Designing a minibinder against a Rhodobacterales bleomycin resistance protein

Target, the bleomycin resistance protein: MSAPDLSVLPVLRSPDLDGTQAFYETQLGFVPERVTPDYLILRRSGIELHFCPPDVRDGRATESSCYIRGGGIDALYDEFTARGVAGLRPFVHRPWGMFEFYLSDPWGVLLKFGRSDREGGAPQSLRG

Starting binder, 64 residues: QLYDEKKVGKYMSKKEVKKLLKGYKDPKSAGRYLDAAVRNSTSPKQFRRDAKGYLKAYKASKKR

Co-folded model of the target and the binder:
């Protein structure tokens, strides 16, 4: 069975796209594509995130989130830990069978990373 | 004010914040990163790590 022809890409909000581009590029290793002054695409390892300004023009941070799934998140966590990335939270083992970690950016975006505990053993940070 | 003194003050005194921000040309803009760090902080260690990292990235984004 072939992969589906459709995909879903998150469009997240930031009141400061220049700052967002710098943070994701220099801290999280994303490659930026600035489509227009008000539209930013950030890509890394099959992850593609889109950013635009919030609907409300008062400059306040706007809460947005997305869920990033896959076995590759273990390597991302190890890299983010080694870099000392601000906003990174520890891996946790959820009672519903997921290993997850979160990363908060300065502008109200919450990136949630998850994989099933059946997709491999515990992440290195959780091995006792 | 430069940052949310009530929320940030739970983790860092005014004296410590002043020391942390003195290396920044626009302390009002830099102070917003302290507000960002406190939004989801659960401990003083986490707040300090996040605040310093956010400010470092901010400074790098404004270089030149």
């Amino acid at each position: 069975m072939s992969a589906p022809d459709l995909s879903v890409l998150p469009v997240l909000r930031s009141p400061d796209l220049d700052g967002t581009q710098a943070f994701y590029e220099t801290q999280l290793g994303f490659v930026p594509e600035r489509v227009t002054p008000d539209y930013l695409i950030l890509r890394r390892s099959g992850i593609e995130l889109h950013f635009c300004p919030p609907d409300v023009r008062d400059g306040r941070a706007t809460e947005s989130s997305c869920y990033i799934r896959g076995g590759g998140i273990d390597a991302l966590y190890d890299e983010f830990t080694a870099r000392g990335v601000a906003g990174l939270r520890p891996f946790v083992h959820r009672p519903w069978g997921m290993f997850e970690f979160y990363l908060s950016d300065p502008w109200g975006v919450l990136l949630k990373f998850g994989r099933s505990d059946r997709e491999g053993g515990a992440p290195q940070s959780l091995r006792g | 004010q430069l940052y949310d003194e009530k929320k940030v003050g739970k983790y860092m005194s005014k004296k410590e914040v002043k020391k942390l921000l003195k290396g920044y040309k626009d302390p009002k803009s830099a102070g917003r990163y302290l507000d960002a760090a406190v939004r989801n902080s659960t401990s003083p260690k986490q707040f300090r790590r996040d605040a310093k990292g956010y400010l470092k990235a901010y400074k790098a984004s404004k270089k030149r």

The site on the target combines a helix (F23, Q27), a loop (A86, G87, R89) and a strand running into another loop (S104 to W107). The binder meets it with helices 3 and 4. All structures and binding effects here come from computation, not experiment, and may be mistaken.

Every swap is in the binder. Each mutant is built on and compared with the reference, the best design so far, which begins as the starting binder.

1. S29A, in helix 3, is predicted to be harmless, with no real gain. Neither serine nor alanine keeps a lasting contact with the target, and the swap is not kept.

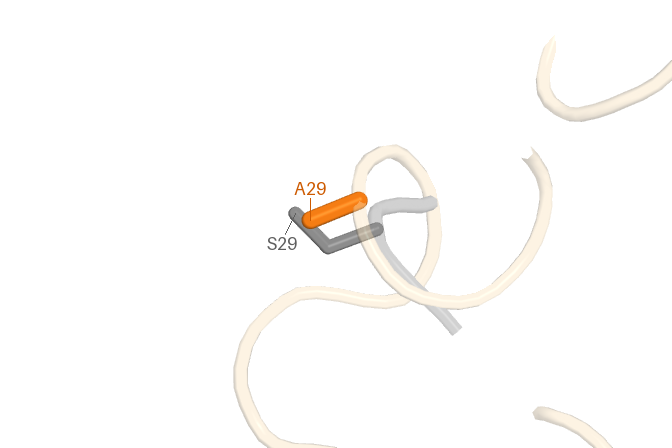
S29A, with no target residue near enough to draw; close-ups show old side chains in gray, new ones in orange and target residues in blue. The close-ups each come from a single predicted structure, whose polar contacts are dashed; the text goes by what most predictions agree on, which may be fewer bonds.

2. R32D, A36T and D50E together have a strongly negative predicted effect. In the reference, D50 on helix 4 forms a salt bridge with target R89 and a hydrogen bond to the target's G87 backbone. On helix 3, A36 rests against target P106, while R32 has no steady partner. The mutant cannot be placed reliably. Glutamate keeps the charge, so its extra length or threonine's bulk may be responsible.

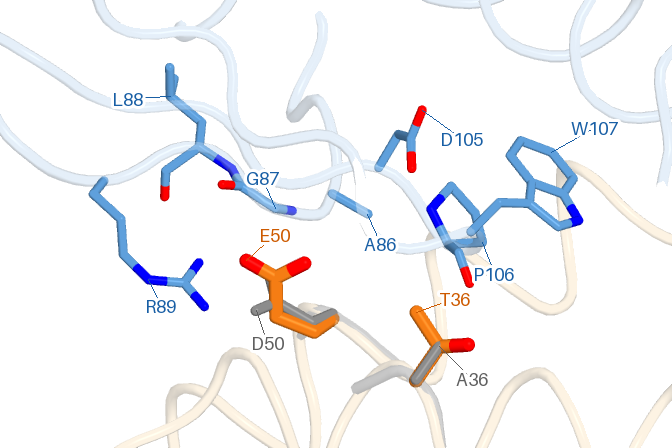
D50E and A36T laid onto the reference pose, near target G87, R89 and P106.

3. R39M, N40T and D50N are computed to be highly unfavorable. Binder R39 only grazes the target, but its helix 3 neighbor N40 hydrogen-bonds to target R89 and S104. Asparagine at 50 keeps aspartate's shape without the charge needed for the salt bridge, one possible reason why no dependable pose emerges.

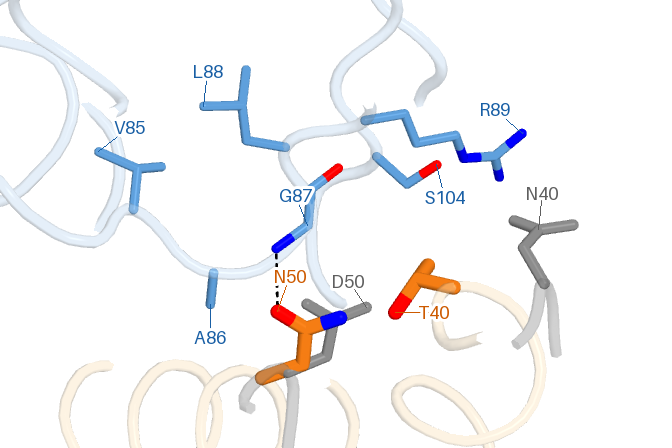
D50N and N40T beside target G87, R89 and S104.

4. N40Q, R49Y and D50Y are predicted to destabilize the complex greatly. R49, on binder helix 4, has only a glancing contact with target A86 to lose. The other swaps lengthen a hydrogen-bonding side chain and replace the acid facing target R89 with a large ring. Either could explain why the binding mode becomes uncertain.

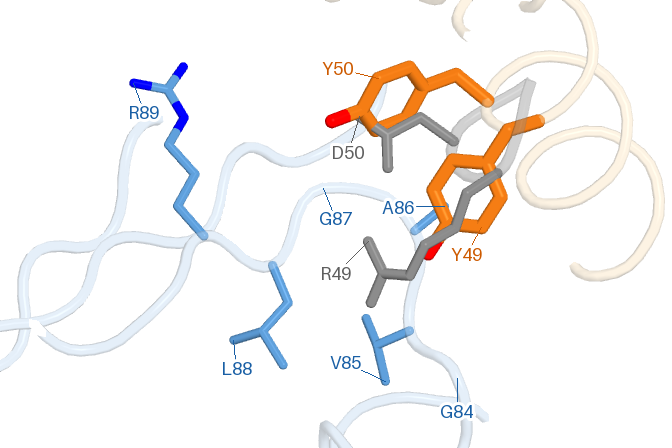
D50Y and R49Y along the target stretch from G84 to R89.

5. Q46R, D50P and A57S, all in helix 4, are predicted to be very harmful. Binder Q46 originally lies against target R89, and A57 against target F23 and Q27. The mutant has no convincing placement, plausibly because it brings a positive charge toward target R89, removes that residue's acidic partner and strains the helix with proline.

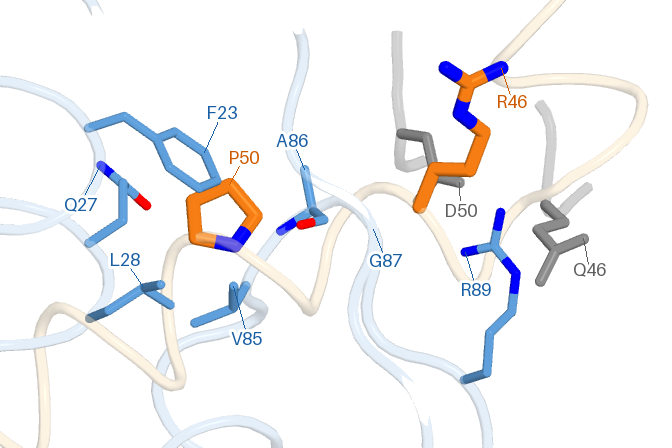
Q46R and D50P overlaid on the reference pose, with target A86, G87 and R89.

6. G53F alone has a large negative predicted effect. This helix 4 glycine just brushes target A86, and with phenylalanine the binder finds no clear seat. The helix probably passes too close to the target to leave room for a ring.

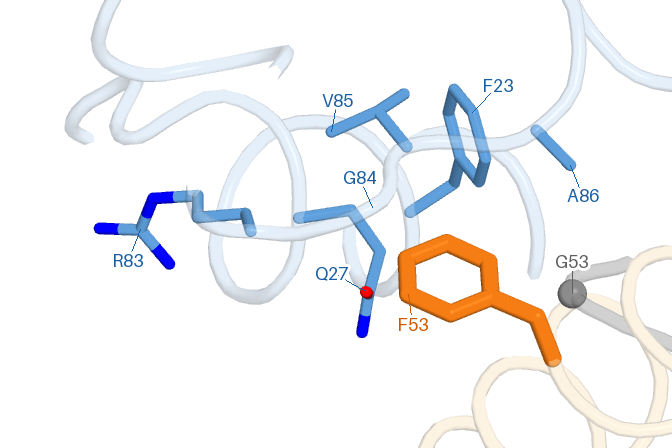
G53F among target F23, Q27 and A86.

7. Y33M alone has a large positive predicted effect, and this mutant becomes the reference. From helix 3, both side chains lie against target P106 and W107, so the contacts do not explain the gain. Flexible, nonpolar methionine may simply fit those rings better than tyrosine does.

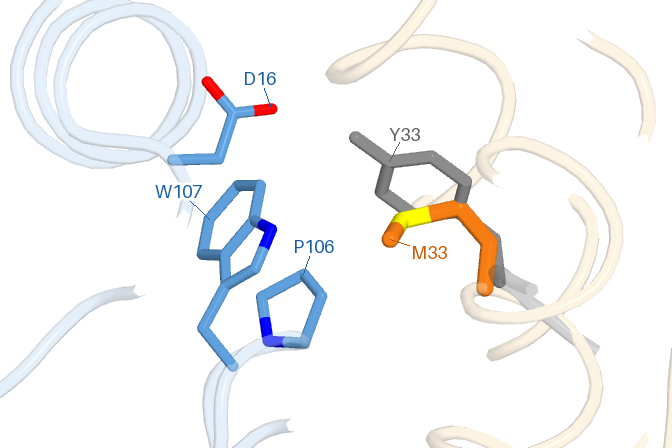
Y33M beside target D16, P106 and W107.

8. M33V, R39N and Y54K are computed to be very unfavorable. Binder Y54, on helix 4, sits among target F23, A86, G87, D105 and P106, whereas R39 hardly reaches the target. The new contacts cannot be modelled with confidence. Lysine would put a charge in a largely nonpolar pocket, and valine may fall short of methionine's partners.

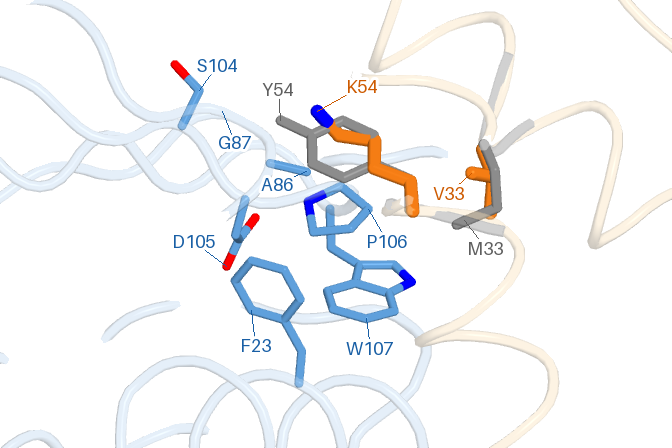
Y54K and M33V laid onto the reference pose, near target F23, P106 and W107.

9. S29A, N40I and A57T are predicted to stabilize the complex, and all three enter the reference. Binder I40 gives up asparagine's hydrogen bond to target S104, but keeps the backbone bond to target R89 and now nestles against both. Binder T57 retains alanine's contact with target F23, reaches target G19 and hydrogen-bonds to target Q27. These two swaps are the likelier contributors, since A29 still has no partner, but their effects cannot be separated.

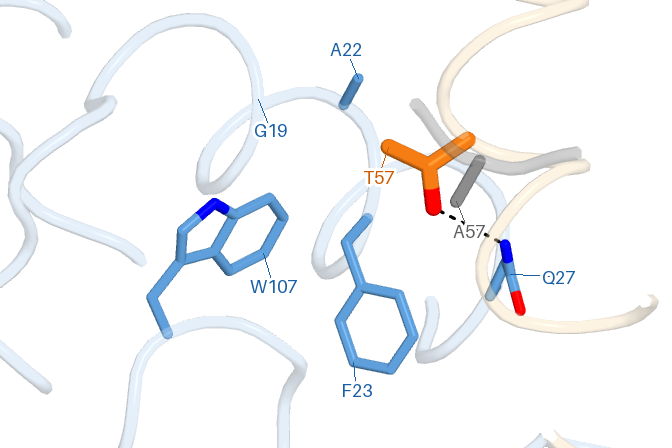
A57T facing target G19, F23 and Q27.

10. For R39G, S41N and Q46Y, the predicted effect is strongly negative. In the reference, R39 now hydrogen-bonds to the target's P106 backbone, and Q46 leans on target R89. Both contacts vanish and the binder shifts. N41, in the binder loop after helix 3, gains a hydrogen bond to target R89, apparently too little to compensate.

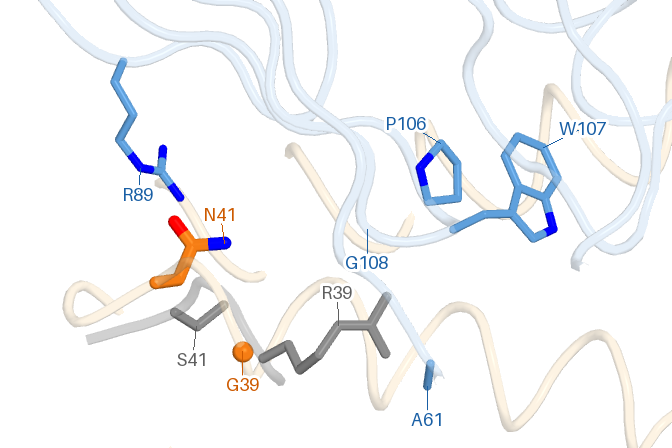
R39G and S41N with target R89, P106 and G108.

11. G9L, Y54F and A60K are predicted to be helpful and are carried forward. Binder F54 keeps tyrosine's packing partners but loses its hydrogen bond to the target's S104 backbone, while binder Q46 gains one to target R89. The ring thus seems to matter more than the hydroxyl. Positions 9 (helix 1) and 60 (a loop) stay off the interface, though they could contribute through the binder's fold.

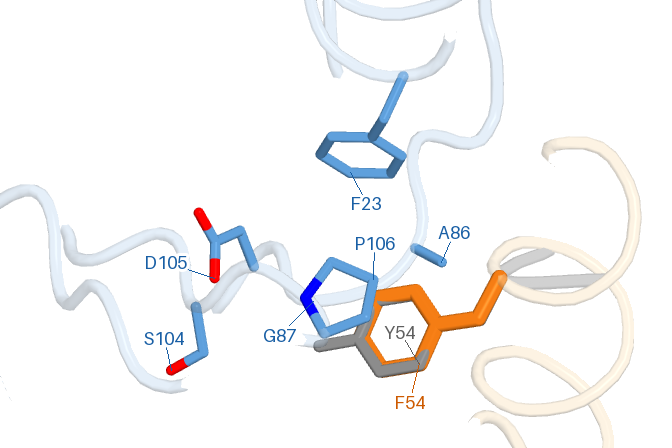
Y54F surrounded by target F23, A86, S104 and P106.

12. R49K is computed to be neutral and is not adopted. The binder's arginine sits near the like charge of target R89, whereas lysine skims target G84 and A86. Exchanging one positive residue for another seems to matter little at this edge of the site.

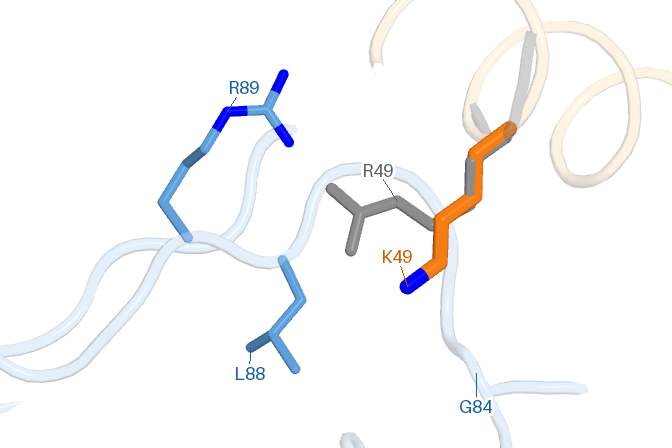
R49K near target G84, L88 and R89.

13. D50Y, F54Y and T57A are predicted to be severely harmful. The mutant lacks a trustworthy pose, so it is unclear what replaces T57's current contacts with target G19 and W107. Binder Y54 and A57 both appear in earlier references, which casts suspicion on D50Y and the removal of the salt bridge to target R89.

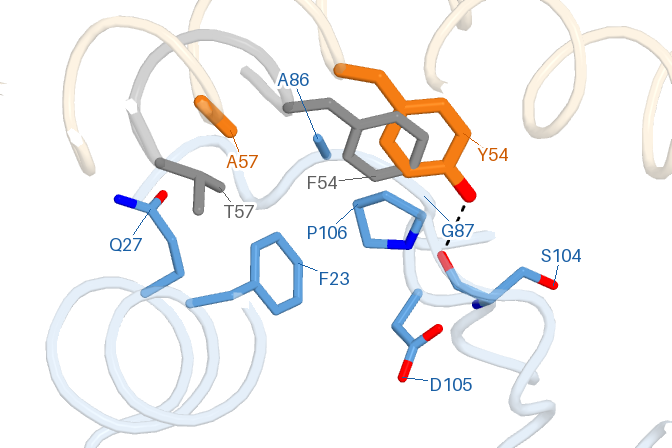
F54Y and T57A with target F23, Q27 and S104.

14. With A36R, I40D and F54W, the complex is predicted to be much less stable. Binder A36 and F54 both touch target P106 in the reference, and I40 lies against target R89 and S104. No reliable arrangement is found for the mutant. Arginine and tryptophan may be too large for their spaces, and aspartate lacks isoleucine's nonpolar surface.

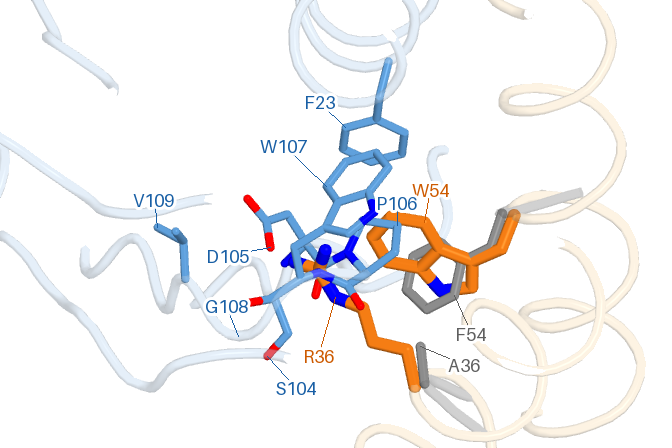
F54W and A36R overlaid on the reference pose, by target F23, P106 and W107.

15. M33A, F54G and Y58F are computed to be deeply unfavorable. They strip away the methionine against target P106 and W107, the ring against target F23, and the hydroxyl linking binder loop residue 58 to target D16. Losing so much contact surface probably explains why the binder's position is left unresolved.

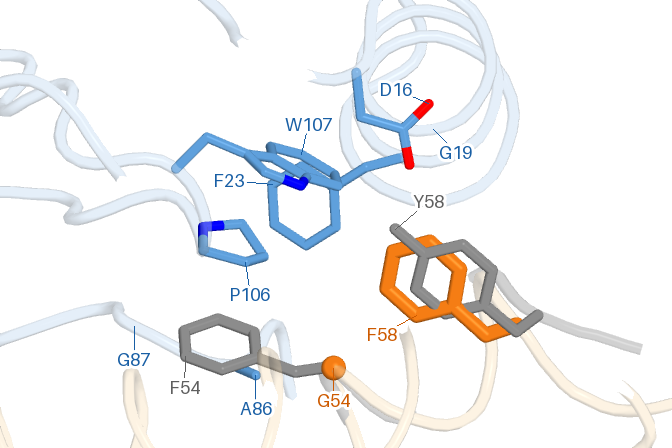
F54G and Y58F laid onto the reference pose, near target D16, F23 and P106.

16. The predicted effect of L34F, L55Y and T57A is sharply negative. Positions 34 (helix 3) and 55 (helix 4) hold no steady target contact before or after, yet the binder moves. Binder M33 loses target W107, and binder A36 and R39 lose target P106, with R39 turning to target E63 and G108. Residue 57 trades target G19 and W107 for F23 and Q27. The larger rings may disturb how the helices fit together, although T57A could also contribute.

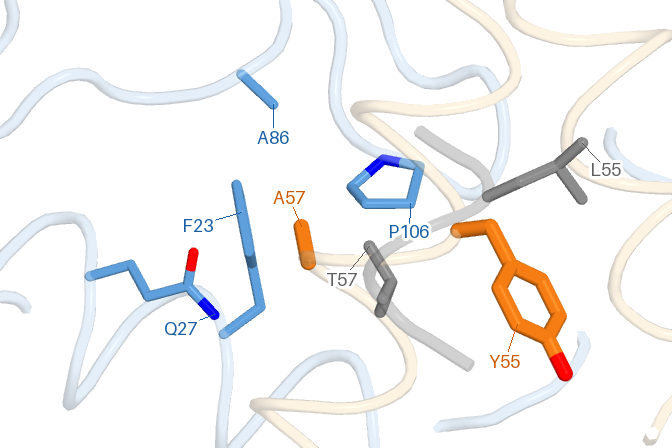
T57A and L55Y, with the old binder laid onto the new pose, near target F23, Q27 and A86.

17. Y58R is predicted to be harmful, even though a salt bridge replaces the hydrogen bond to target D16. Elsewhere, binder R39 loses its bond to target P106, F54 leaves target D105, and T57 exchanges target G19 for F23. The new charge pair appears not to repay those changes.

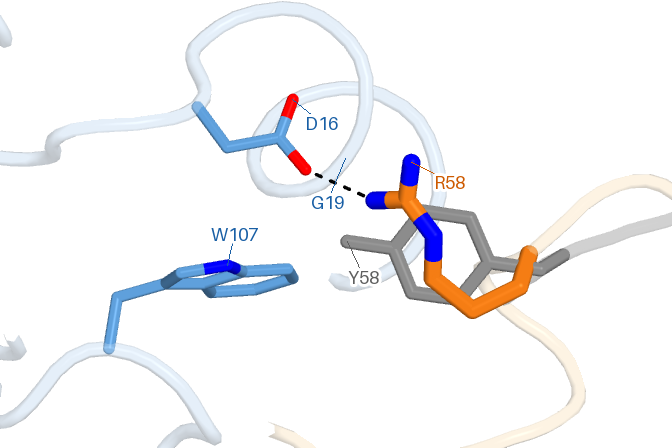
Y58R beside target D16, G19 and W107.

The best design is mutant 11, which carries G9L, S29A, Y33M, N40I, Y54F, A57T and A60K. It is predicted to be far more favorable than the start, and its interface is modelled with confidence.

Final binder: QLYDEKKVLKYMSKKEVKKLLKGYKDPKAAGRMLDAAVRISTSPKQFRRDAKGFLKTYKKSKKR

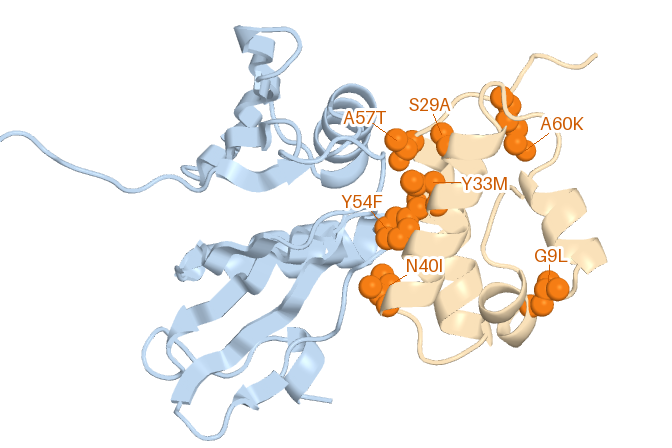
The final complex, with the target in pale blue, the binder in pale orange and side chains that differ from the start as orange spheres.

For this target, the predictions favor a closely fitted nonpolar center. Methionine at binder position 33, against target P106 and W107, is the only gain traced to a single swap. It is joined by phenylalanine at 54, among target F23, A86 and P106, and by small residues where the helices come close: alanine at 36 and glycine at 53.

Around target R89, the favored binder offers aspartate at 50, isoleucine at 40 and glutamine at 46. Every mutant replacing D50 fares far worse, though always alongside other swaps. At the rim, the predictions favor arginine at 39 for the target's P106 backbone, threonine at 57 by target G19 and W107, and tyrosine over arginine at 58 for target D16.

The predictions argue most directly against a bulky ring at binder position 53. Combined swaps also suggest avoiding loss of the acid at 50, extra bulk at 36, a shorter side chain at 33, a charged, tiny or oversized residue at 54, and aromatic replacements for the leucines at 34 and 55.